# A minibinder against a Flavobacteriaceae JAB domain-containing protein

The surface covered by this binder centred on a helix bearing exposed phenylalanines among charged side chains, with loops and a short stretch of strand alongside. It belonged to a JAB domain-containing protein from Flavobacteriaceae, and the sequence used may represent just one domain. The binder, 85 residues long, met it mainly with β-strands.

Target sequence: MIKSNSKIGLEIEYNHNLLNELYKIALIHYPNEIGGYLLGKYSEDKKTAIIVKHISALEYSNSPVSFKHVVNEETKSLFFKIFEEEGIHYIGEWHTHPNSNSSYSQTDFNALKKIAQGDIETPVLLIIGFDKKGIIDYSFNVFFNKKIYKYE

Starting binder sequence: RRRRFRYFEFNDNPRYTRERFLRFLRDRFDSDFDVLREERFVRELDDGSSVRFFRYRLRNDRGRFFARVRVDKDGRWLGLMIRDD

A model of the two together, with the target as the first chain:
């Protein structure tokens, strides 16, 4: 599966089962938000972010309208282990909106901006809006050049 | 965040040496790094091939760091992940 934003020339590639896997996790935590990390790599030209693996946050607080997490020492050790074993690394994050759409918040913008200042330049954010009937909608977002863009 | 990660992927796959590693770090971080510790490991992949990796503890004028370097079976530099301590 490939989505793109032609205005900035960036793409995201993901496995066809990604959204369903995350939806199943979201249902376990209903009616609360849940989230975690996206691990992967970039194409040679750096234009395509390739999502290879998702993991759930290990240290977090959540409610039906909020999700906050901490990249603690256990999580950092897990990132090192996965990098050693699979050669993939943190490229962004995912989280869910129970009974709502997949629009990012100002809090999401500020979090991506902070990541872009330090860890990686173009972090991605996958948001899944869902309910007990299924996925309502989803958005793949990227922080690029001080703004968030959506992959279409 | 005090404990940041930096990630580098290498597509031209130069042969790995400790000298190239330290030169790369100097150029990217504008600082000379001392190696406090180096450990070498081998992992077998699912296809029967192997990858080598190194674990480093480093120091420069701003602090201490952990680093992981991946190298393929032919000695080519695959990637680097580094974070401050």
């Amino acid at each position: 599966m490939i989505k793109s934003n032609s205005k900035i020339g960036l793409e995201i590639e993901y496995n066809h089962n990604l959204l369903n896997e995350l939806y199943k996790i979201a249902l376990i935590h209903y009616p609360n938000e849940i989230g975690g990390y996206l691990l992967g790599k970039y194409s040679e030209d750096k234009k395509t972010a390739i999502i290879v693996k998702h993991i759930s946050a290990l240290e977090y607080s959540n409610s039906p309208v909020s999700f906050k997490h901490v990249v603690n020492e256990e999580t950092k050790s897990l990132f090192f282990k996965i990098f050693e074993e699979e050669g993939i690394h943190y490229i962004g994050e995912w989280h869910t909106h129970p009974n709502s759409n997949s629009s990012y918040s100002q809090t999401d913008f500020n979090a991506l901006k902070k990541i872009a200042q330090g860890d990686i330049e173009t972090p991605v954010l996958l948001i899944i809006g869902f309910d007990k009937k299924g996925i309502i909608d989803y958005s793949f977002n990227v922080f690029f050049n001080k703004k968030i863009y959506k992959y279409e | 965040r005090r404990r940041r990660f930096r990630y580098f992927e290498f597509n031209d796959n130069p042969r790995y040496t400790r000298e190239r590693f330290l030169r790369f770090l100097r150029d990217r971080f504008d600082s000379d790094f001392d190696v406090l510790r180096e450990e070498r490991f081998v992992r077998e992949l699912d296809d029967g091939s192997s990858v080598r990796f190194f674990r480093y503890r480093l120091r420069n004028d701003r602090g201490r760091f952990f680093a992981r370097v991946r190298v393929d079976k032919d000695g080519r530099w695959l990637g680097l992940m580094i974070r401050d301590d």

All the structures and binding effects described here were predicted by computation, and none was measured at the bench. Each variant was made from the best design up to that point, the parent sequence, and compared with it. Substitutions always refer to the binder.

## The first and last strands and nearby loops

We begin with E9Q+N11T. On the binder's first strand, E9 formed a salt bridge with target K46, lay against K41, and hydrogen-bonded to H89 and the Y42 backbone. Binder N11 bonded to the backbone of target E44. Predicted binding was essentially unchanged, and the parent sequence stayed. Q9 lost the salt bridge but made backbone hydrogen bonds with target Y42 and K46, while T11 still touched E44, so other polar groups apparently could serve here.

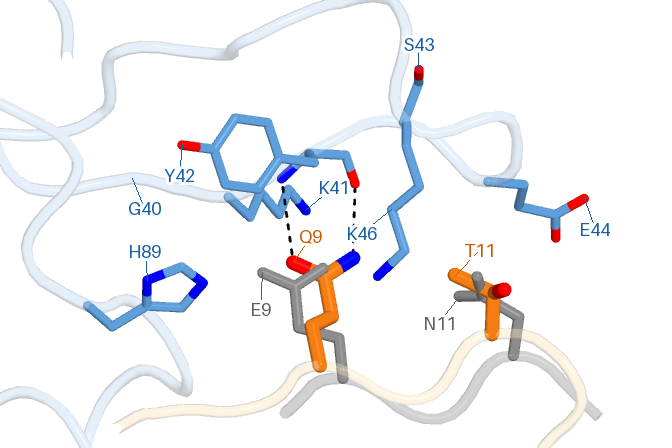
E9Q+N11T beside target Y42, E44, K46 and H89, with old side chains in gray, new ones in orange and target residues in blue. Only one of the repeated predictions is pictured each time, with dashes for its possible hydrogen bonds; the text follows the consensus of the predictions, so the two can differ.

Next came L80P, at a fifth-strand leucine that only grazed target F83. This variant was far less likely to bind, by the model, and could not be placed reliably. So slight a contact hardly explained the loss. More plausibly, proline disturbed the strand, since it restricts the backbone and lacks an amide hydrogen.

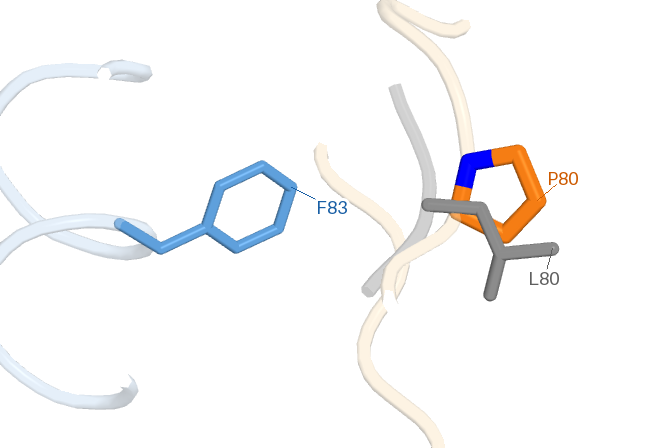
L80P near target F83, with the variant laid onto the earlier design's pose.

R3F replaced a loop arginine that paired with target E73 but also lay against the positively charged K76. The result was a better predicted binder, which became the parent sequence. F3 itself merely brushed target G118 and D119, but binder R1 gained a hydrogen bond to the target's Q117 backbone, and binder R4 gained contact with V71 and a backbone bond to D119. Removing the repulsion may have let the loop settle differently.

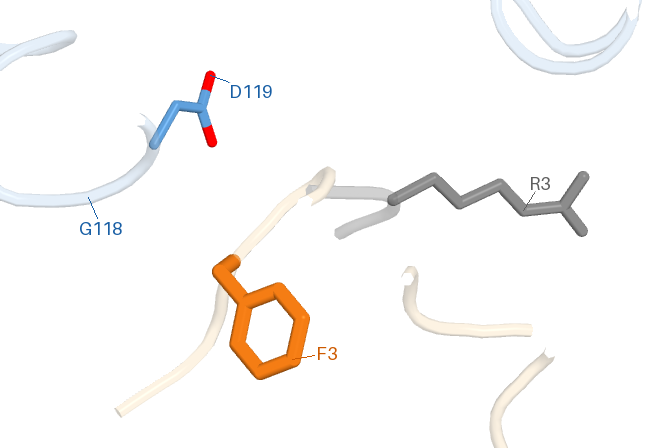
R3F near target G118 and D119, with the old binder laid onto the new pose.

## The target helix and its flanking loops

F53W+R70Q+R83K changed residues facing the target helix. Binder F53 rested on target E84; R70 touched F83 and G87 and bonded to the E84 backbone; and R83 paired with E73 while lying against K76 and F80. Predicted binding was greatly reduced, with no dependable arrangement of the complex. Extra bulk or lost arginine contacts could have been responsible, but the effects could not be separated.

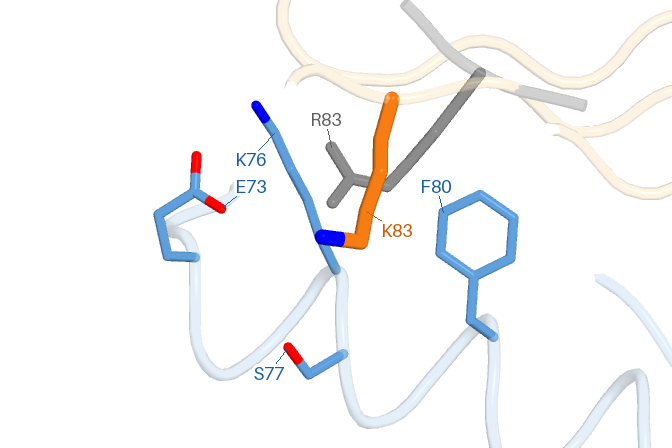
The R83K substitution with target E73, K76, S77 and F80.

Y7D exchanged a first-strand tyrosine that sat among target Y42, H89, Y90 and I120, hydrogen-bonding to Y42 and the Y90 backbone. This gave a much poorer predicted binder whose position was uncertain. A short, charged side chain probably suited this largely aromatic and nonpolar patch badly, because a carboxylate is costly to take out of water.

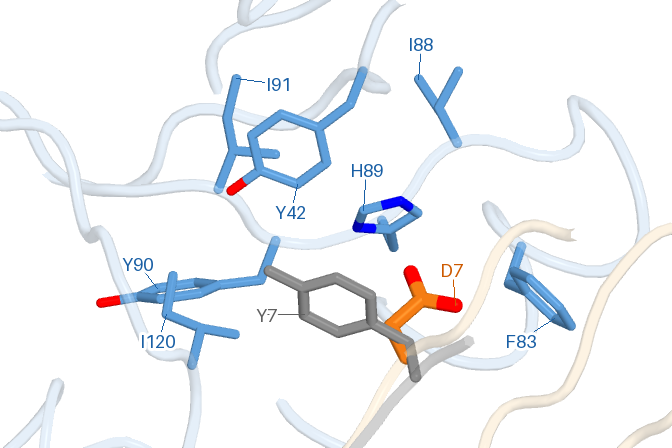
Y7D among target Y42, H89, Y90 and I120, overlaid on the earlier design's pose.

In R1T+F53E+R83V, the outgoing R1 bonded to the target's Q117 backbone, F53 touched target E84, and R83 reached target E73, K76 and F80. The model rated binding far less likely and found no convincing placement. A glutamate beside target E84 might have been repelled, although the other substitutions could also have contributed.

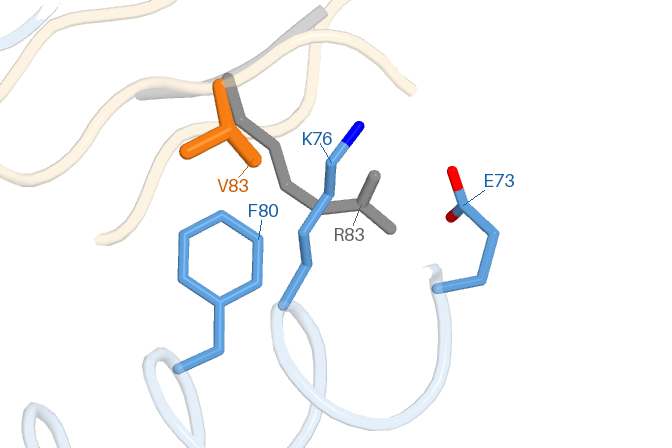
R83V beside target E73, K76 and F80, overlaid on the earlier design's pose.

R4D reversed the charge of a loop residue that touched target V71 and held D119 through a salt bridge and a backbone hydrogen bond. Predicted binding was reduced. D4 paired with target K76 instead, binder D84 lost its own bridge to that lysine, and binder R1 and F5 let go of target Q117 and D119. The new pairing seemingly did not repay what was given up.

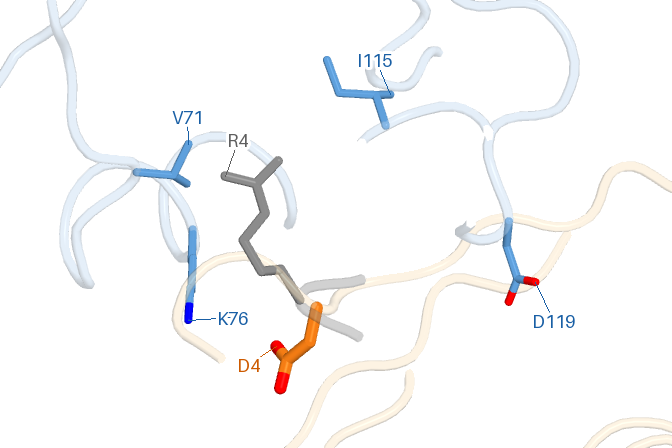
R4D with target V71, K76, I115 and D119.

Then came E9F+N11F+M81I. Binder E9 and N11 made polar contacts with target Y42, E44, K46 and H89, and binder M81 nestled against target F79, F80 and F83. The variant was a far poorer predicted binder, without a trustworthy pose. Phenylalanine cannot supply those side-chain hydrogen bonds, and branched isoleucine may fit among rings less easily than flexible methionine; either could have mattered.

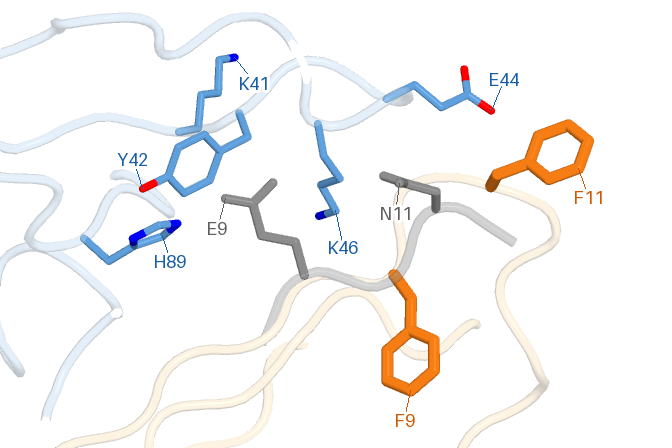
E9F+N11F near target Y42, E44, K46 and H89, overlaid on the earlier design's pose.

L80H+R83V altered the leucine at the edge of target F83 and the arginine spanning target E73, K76 and F80. By the model, it was less likely to bind, so the parent sequence still carried only R3F. The complex was too uncertain for contacts to explain why.

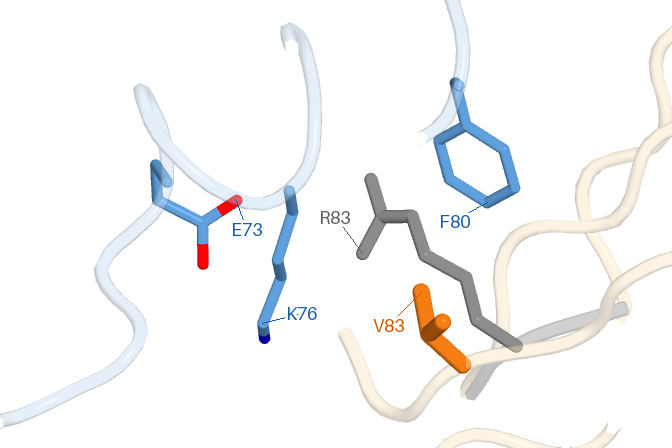
R83V with target E73, K76 and F80.

## Around target F80, F83 and E84

On the fourth strand, F66Q replaced a ring that leaned on target F80. Predicted binding improved, and the substitution was carried forward. Q66 still leaned on the same residue, so the contacts did not explain the gain, although they suggested that an aromatic partner was unnecessary here.

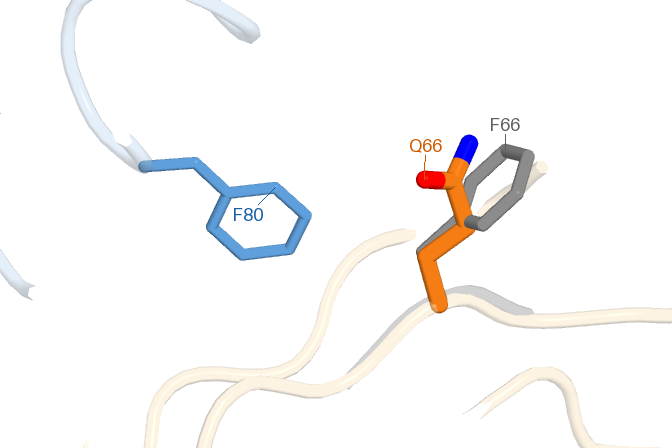
F66Q against target F80.

E9R+M81I+R83E reversed the charges that paired with target K46 and E73, and changed the methionine lying on the target's phenylalanines. Predicted binding fell sharply, and no reliable pose emerged. Each reversal would have put like charges near each other, a plausible cost that could not be separated from that of M81I.

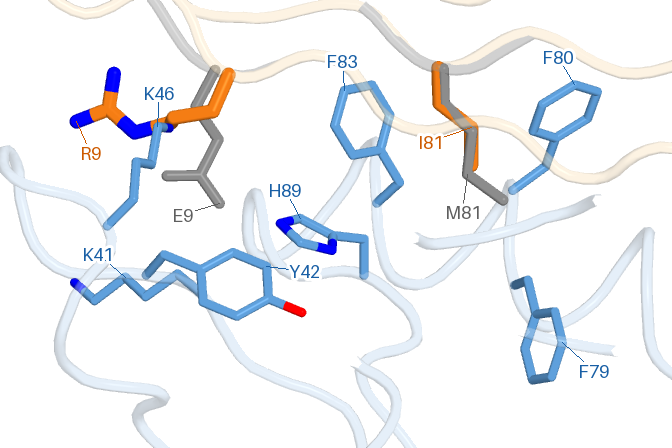
E9R+M81I near target K46, F79, F80, F83 and H89, overlaid on the earlier design's pose.

R70H shortened the side chain that lay across target F83 and G87 and bonded to the E84 backbone. It produced a much poorer predicted binder. H70 touched target F83 and bonded to its backbone instead, the whole binder shifted, and binder R4 lost its hold on target D119. Arginine's reach may have helped keep the binder aligned.

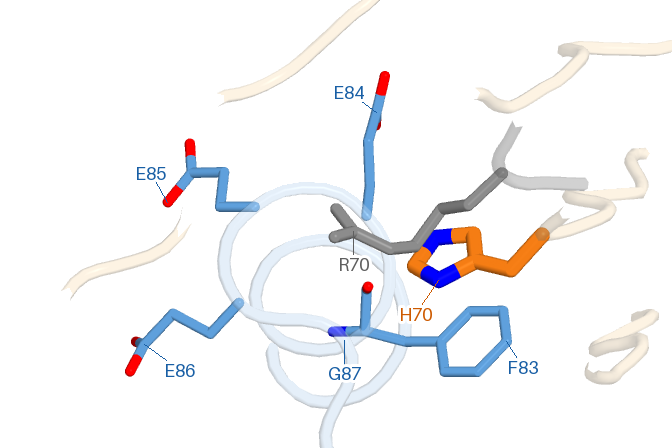
R70H beside target F83, E84 and G87.

With F53V, the third-strand ring resting on target E84 gave way to a smaller side chain. The model judged this variant more likely to bind, and it became the parent sequence. V53 kept that contact, leaving no obvious explanation at the interface. Valine's preference for strands, or its smaller bulk, may have helped.

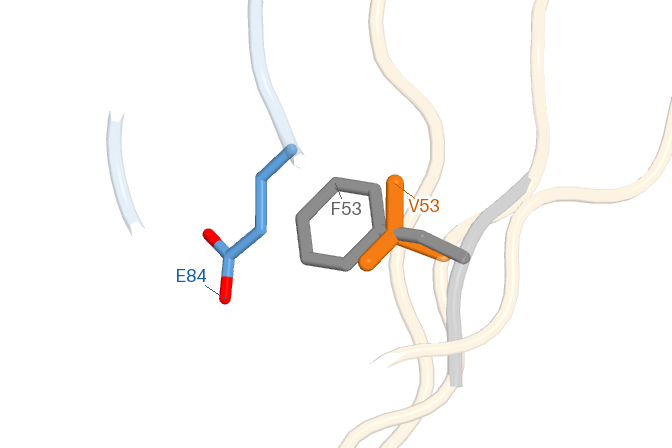
F53V next to target E84.

R68K kept the positive charge of a residue that lay on target F80 and F83 and formed a salt bridge with E84. Predicted binding was reduced. K68 retained those contacts and added a hydrogen bond to the target's F80 backbone, yet binder R4 again lost target D119. Perhaps arginine's broad, flat tip supported the overall fit better than lysine's.

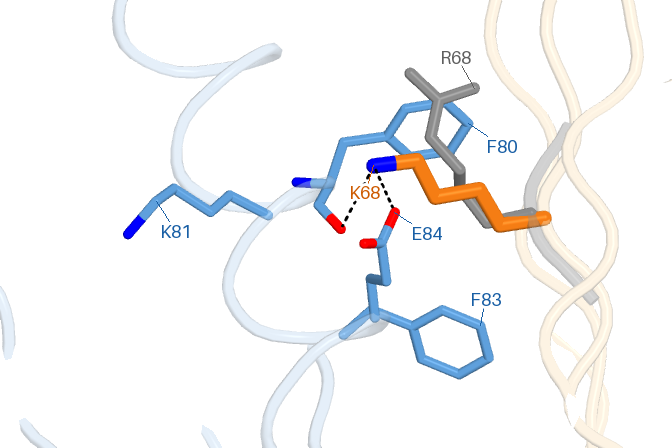
R68K with target F80, K81, F83 and E84.

## The rim and the aromatic patch

F41K+W77I+R83Q came next. Binder F41 touched target E84, W77 had no lasting target contact, and R83 paired with target E73 while lying on K76 and F80. This was a better predicted binder, and all three substitutions entered the parent sequence. Binder K41 and I77 made no steady contact. Q83 stayed against target K76 and F80 and traded the salt bridge for a bond to the K76 backbone. Binder D84 also gained a backbone bond with that lysine, while E9 stopped packing against target H89. A neutral residue beside the lysine may have been favorable, but no variant tested it alone.

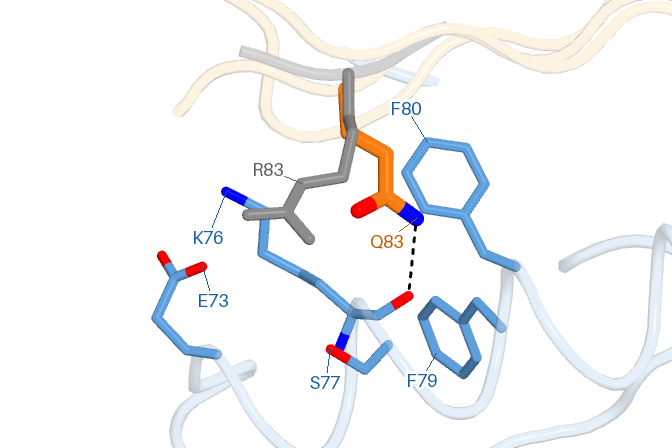
R83Q beside target E73, K76 and F80.

Y7P+I77W replaced the tyrosine, which by then rested on target F83 and H89, and restored tryptophan at a loop position with no steady target contact. Predicted binding improved, and both were kept. P7 fitted against target H89 and I120, binder E9 gained packing against target K41 and H89, and W77 still made no lasting contact. A compact, nonpolar ring may have suited the patch where aspartate had not, though tryptophan could have contributed within the binder.

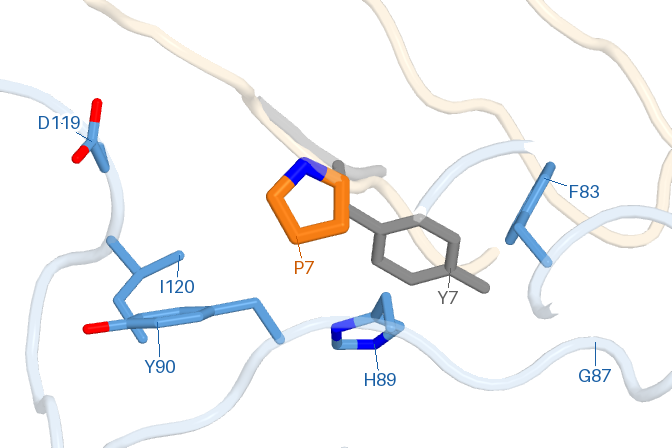
Y7P among target F83, H89, Y90 and I120.

P7Y+K41F+L80P changed that proline on target H89 and I120, the binder lysine with no steady contact, and the leucine skimming target F83. Binding became far less likely, by the model. Y7 returned to target F83 and H89, F41 grazed E84, and P80 made no stable contact. Binder E9 lost its hydrogen bonds to target Y42 and H89. L80P was a natural suspect, given its earlier result alone, but the reversions may have added to the loss.

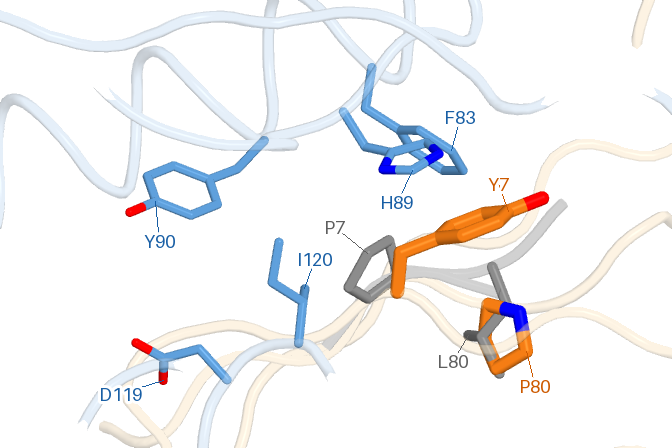
P7Y+L80P with target F83, H89, Y90 and I120.

L80D placed an acid at that same position on the fringe of target F83. Predicted binding was greatly reduced, and the binder could not be positioned with confidence. Every variant that replaced this leucine had fared worse, hinting that it supported the binder's own structure.

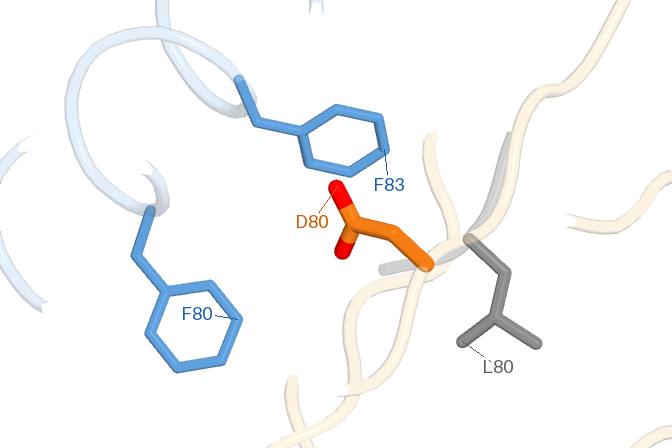
L80D near target F80 and F83, overlaid on the earlier design's pose.

M81G removed the side chain lying against target F79, F80, F83 and H89. The variant was a poorer predicted binder. G81 barely reached target F80 and F83, and binder F5 moved onto those rings, leaving target V71, Y90 and D119. It appeared to fill the vacancy at the expense of its own contacts.

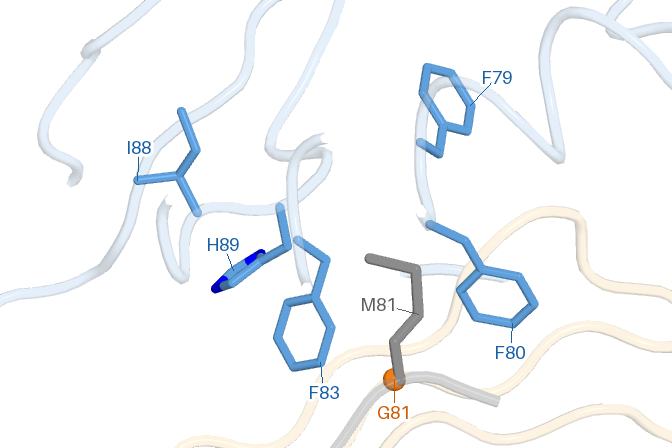
M81G facing target F79, F80, F83 and H89.

## The whole interface

The best design overall was the one produced by Y7P+I77W. It differed from the start by R3F+Y7P+F41K+F53V+F66Q+R83Q and was a far better predicted binder, with a confidently modelled interface.

Final binder sequence: RRFRFRPFEFNDNPRYTRERFLRFLRDRFDSDFDVLREERKVRELDDGSSVRVFRYRLRNDRGRFQARVRVDKDGRWLGLMIQDD

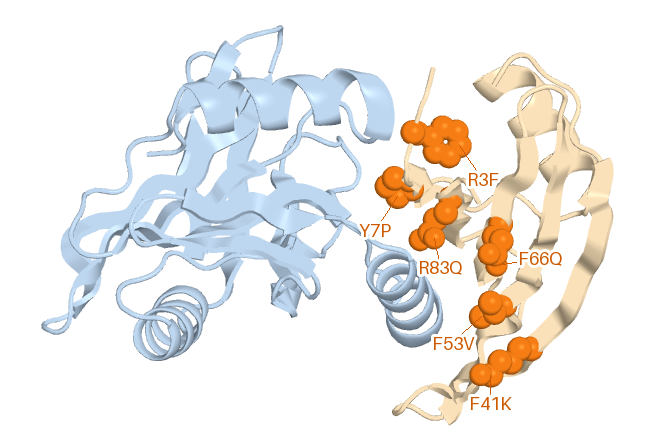
The final complex, with the target in pale blue, the binder in pale orange and side chains that differ from the start as orange spheres.

So what did this target want from a binder? At the centre, the predictions favored a flexible, nonpolar methionine at binder position 81 against target F79, F80 and F83, with long arginines at 68 and 70 around target F83 and E84. Beside them, valine at 53 and glutamine at 66 were each preferred to phenylalanine. On the flanks, the favored design used R4 to hold target D119, F5 to cover target V71, F79 and Y90, and polar residues at 9 and 11 to meet the target loop from K41 to K46. Proline at 7, lysine at 41 and glutamine at 83 of the binder were favored only as parts of combinations.

The predictions argued against acids at binder positions 4, 7 and 80, proline in place of L80, and shorter side chains at 68, 70 and 81. They also preferred phenylalanine to an arginine near target K76 at position 3. Overall, they favored covering the target's exposed rings while keeping the polar contacts on either side.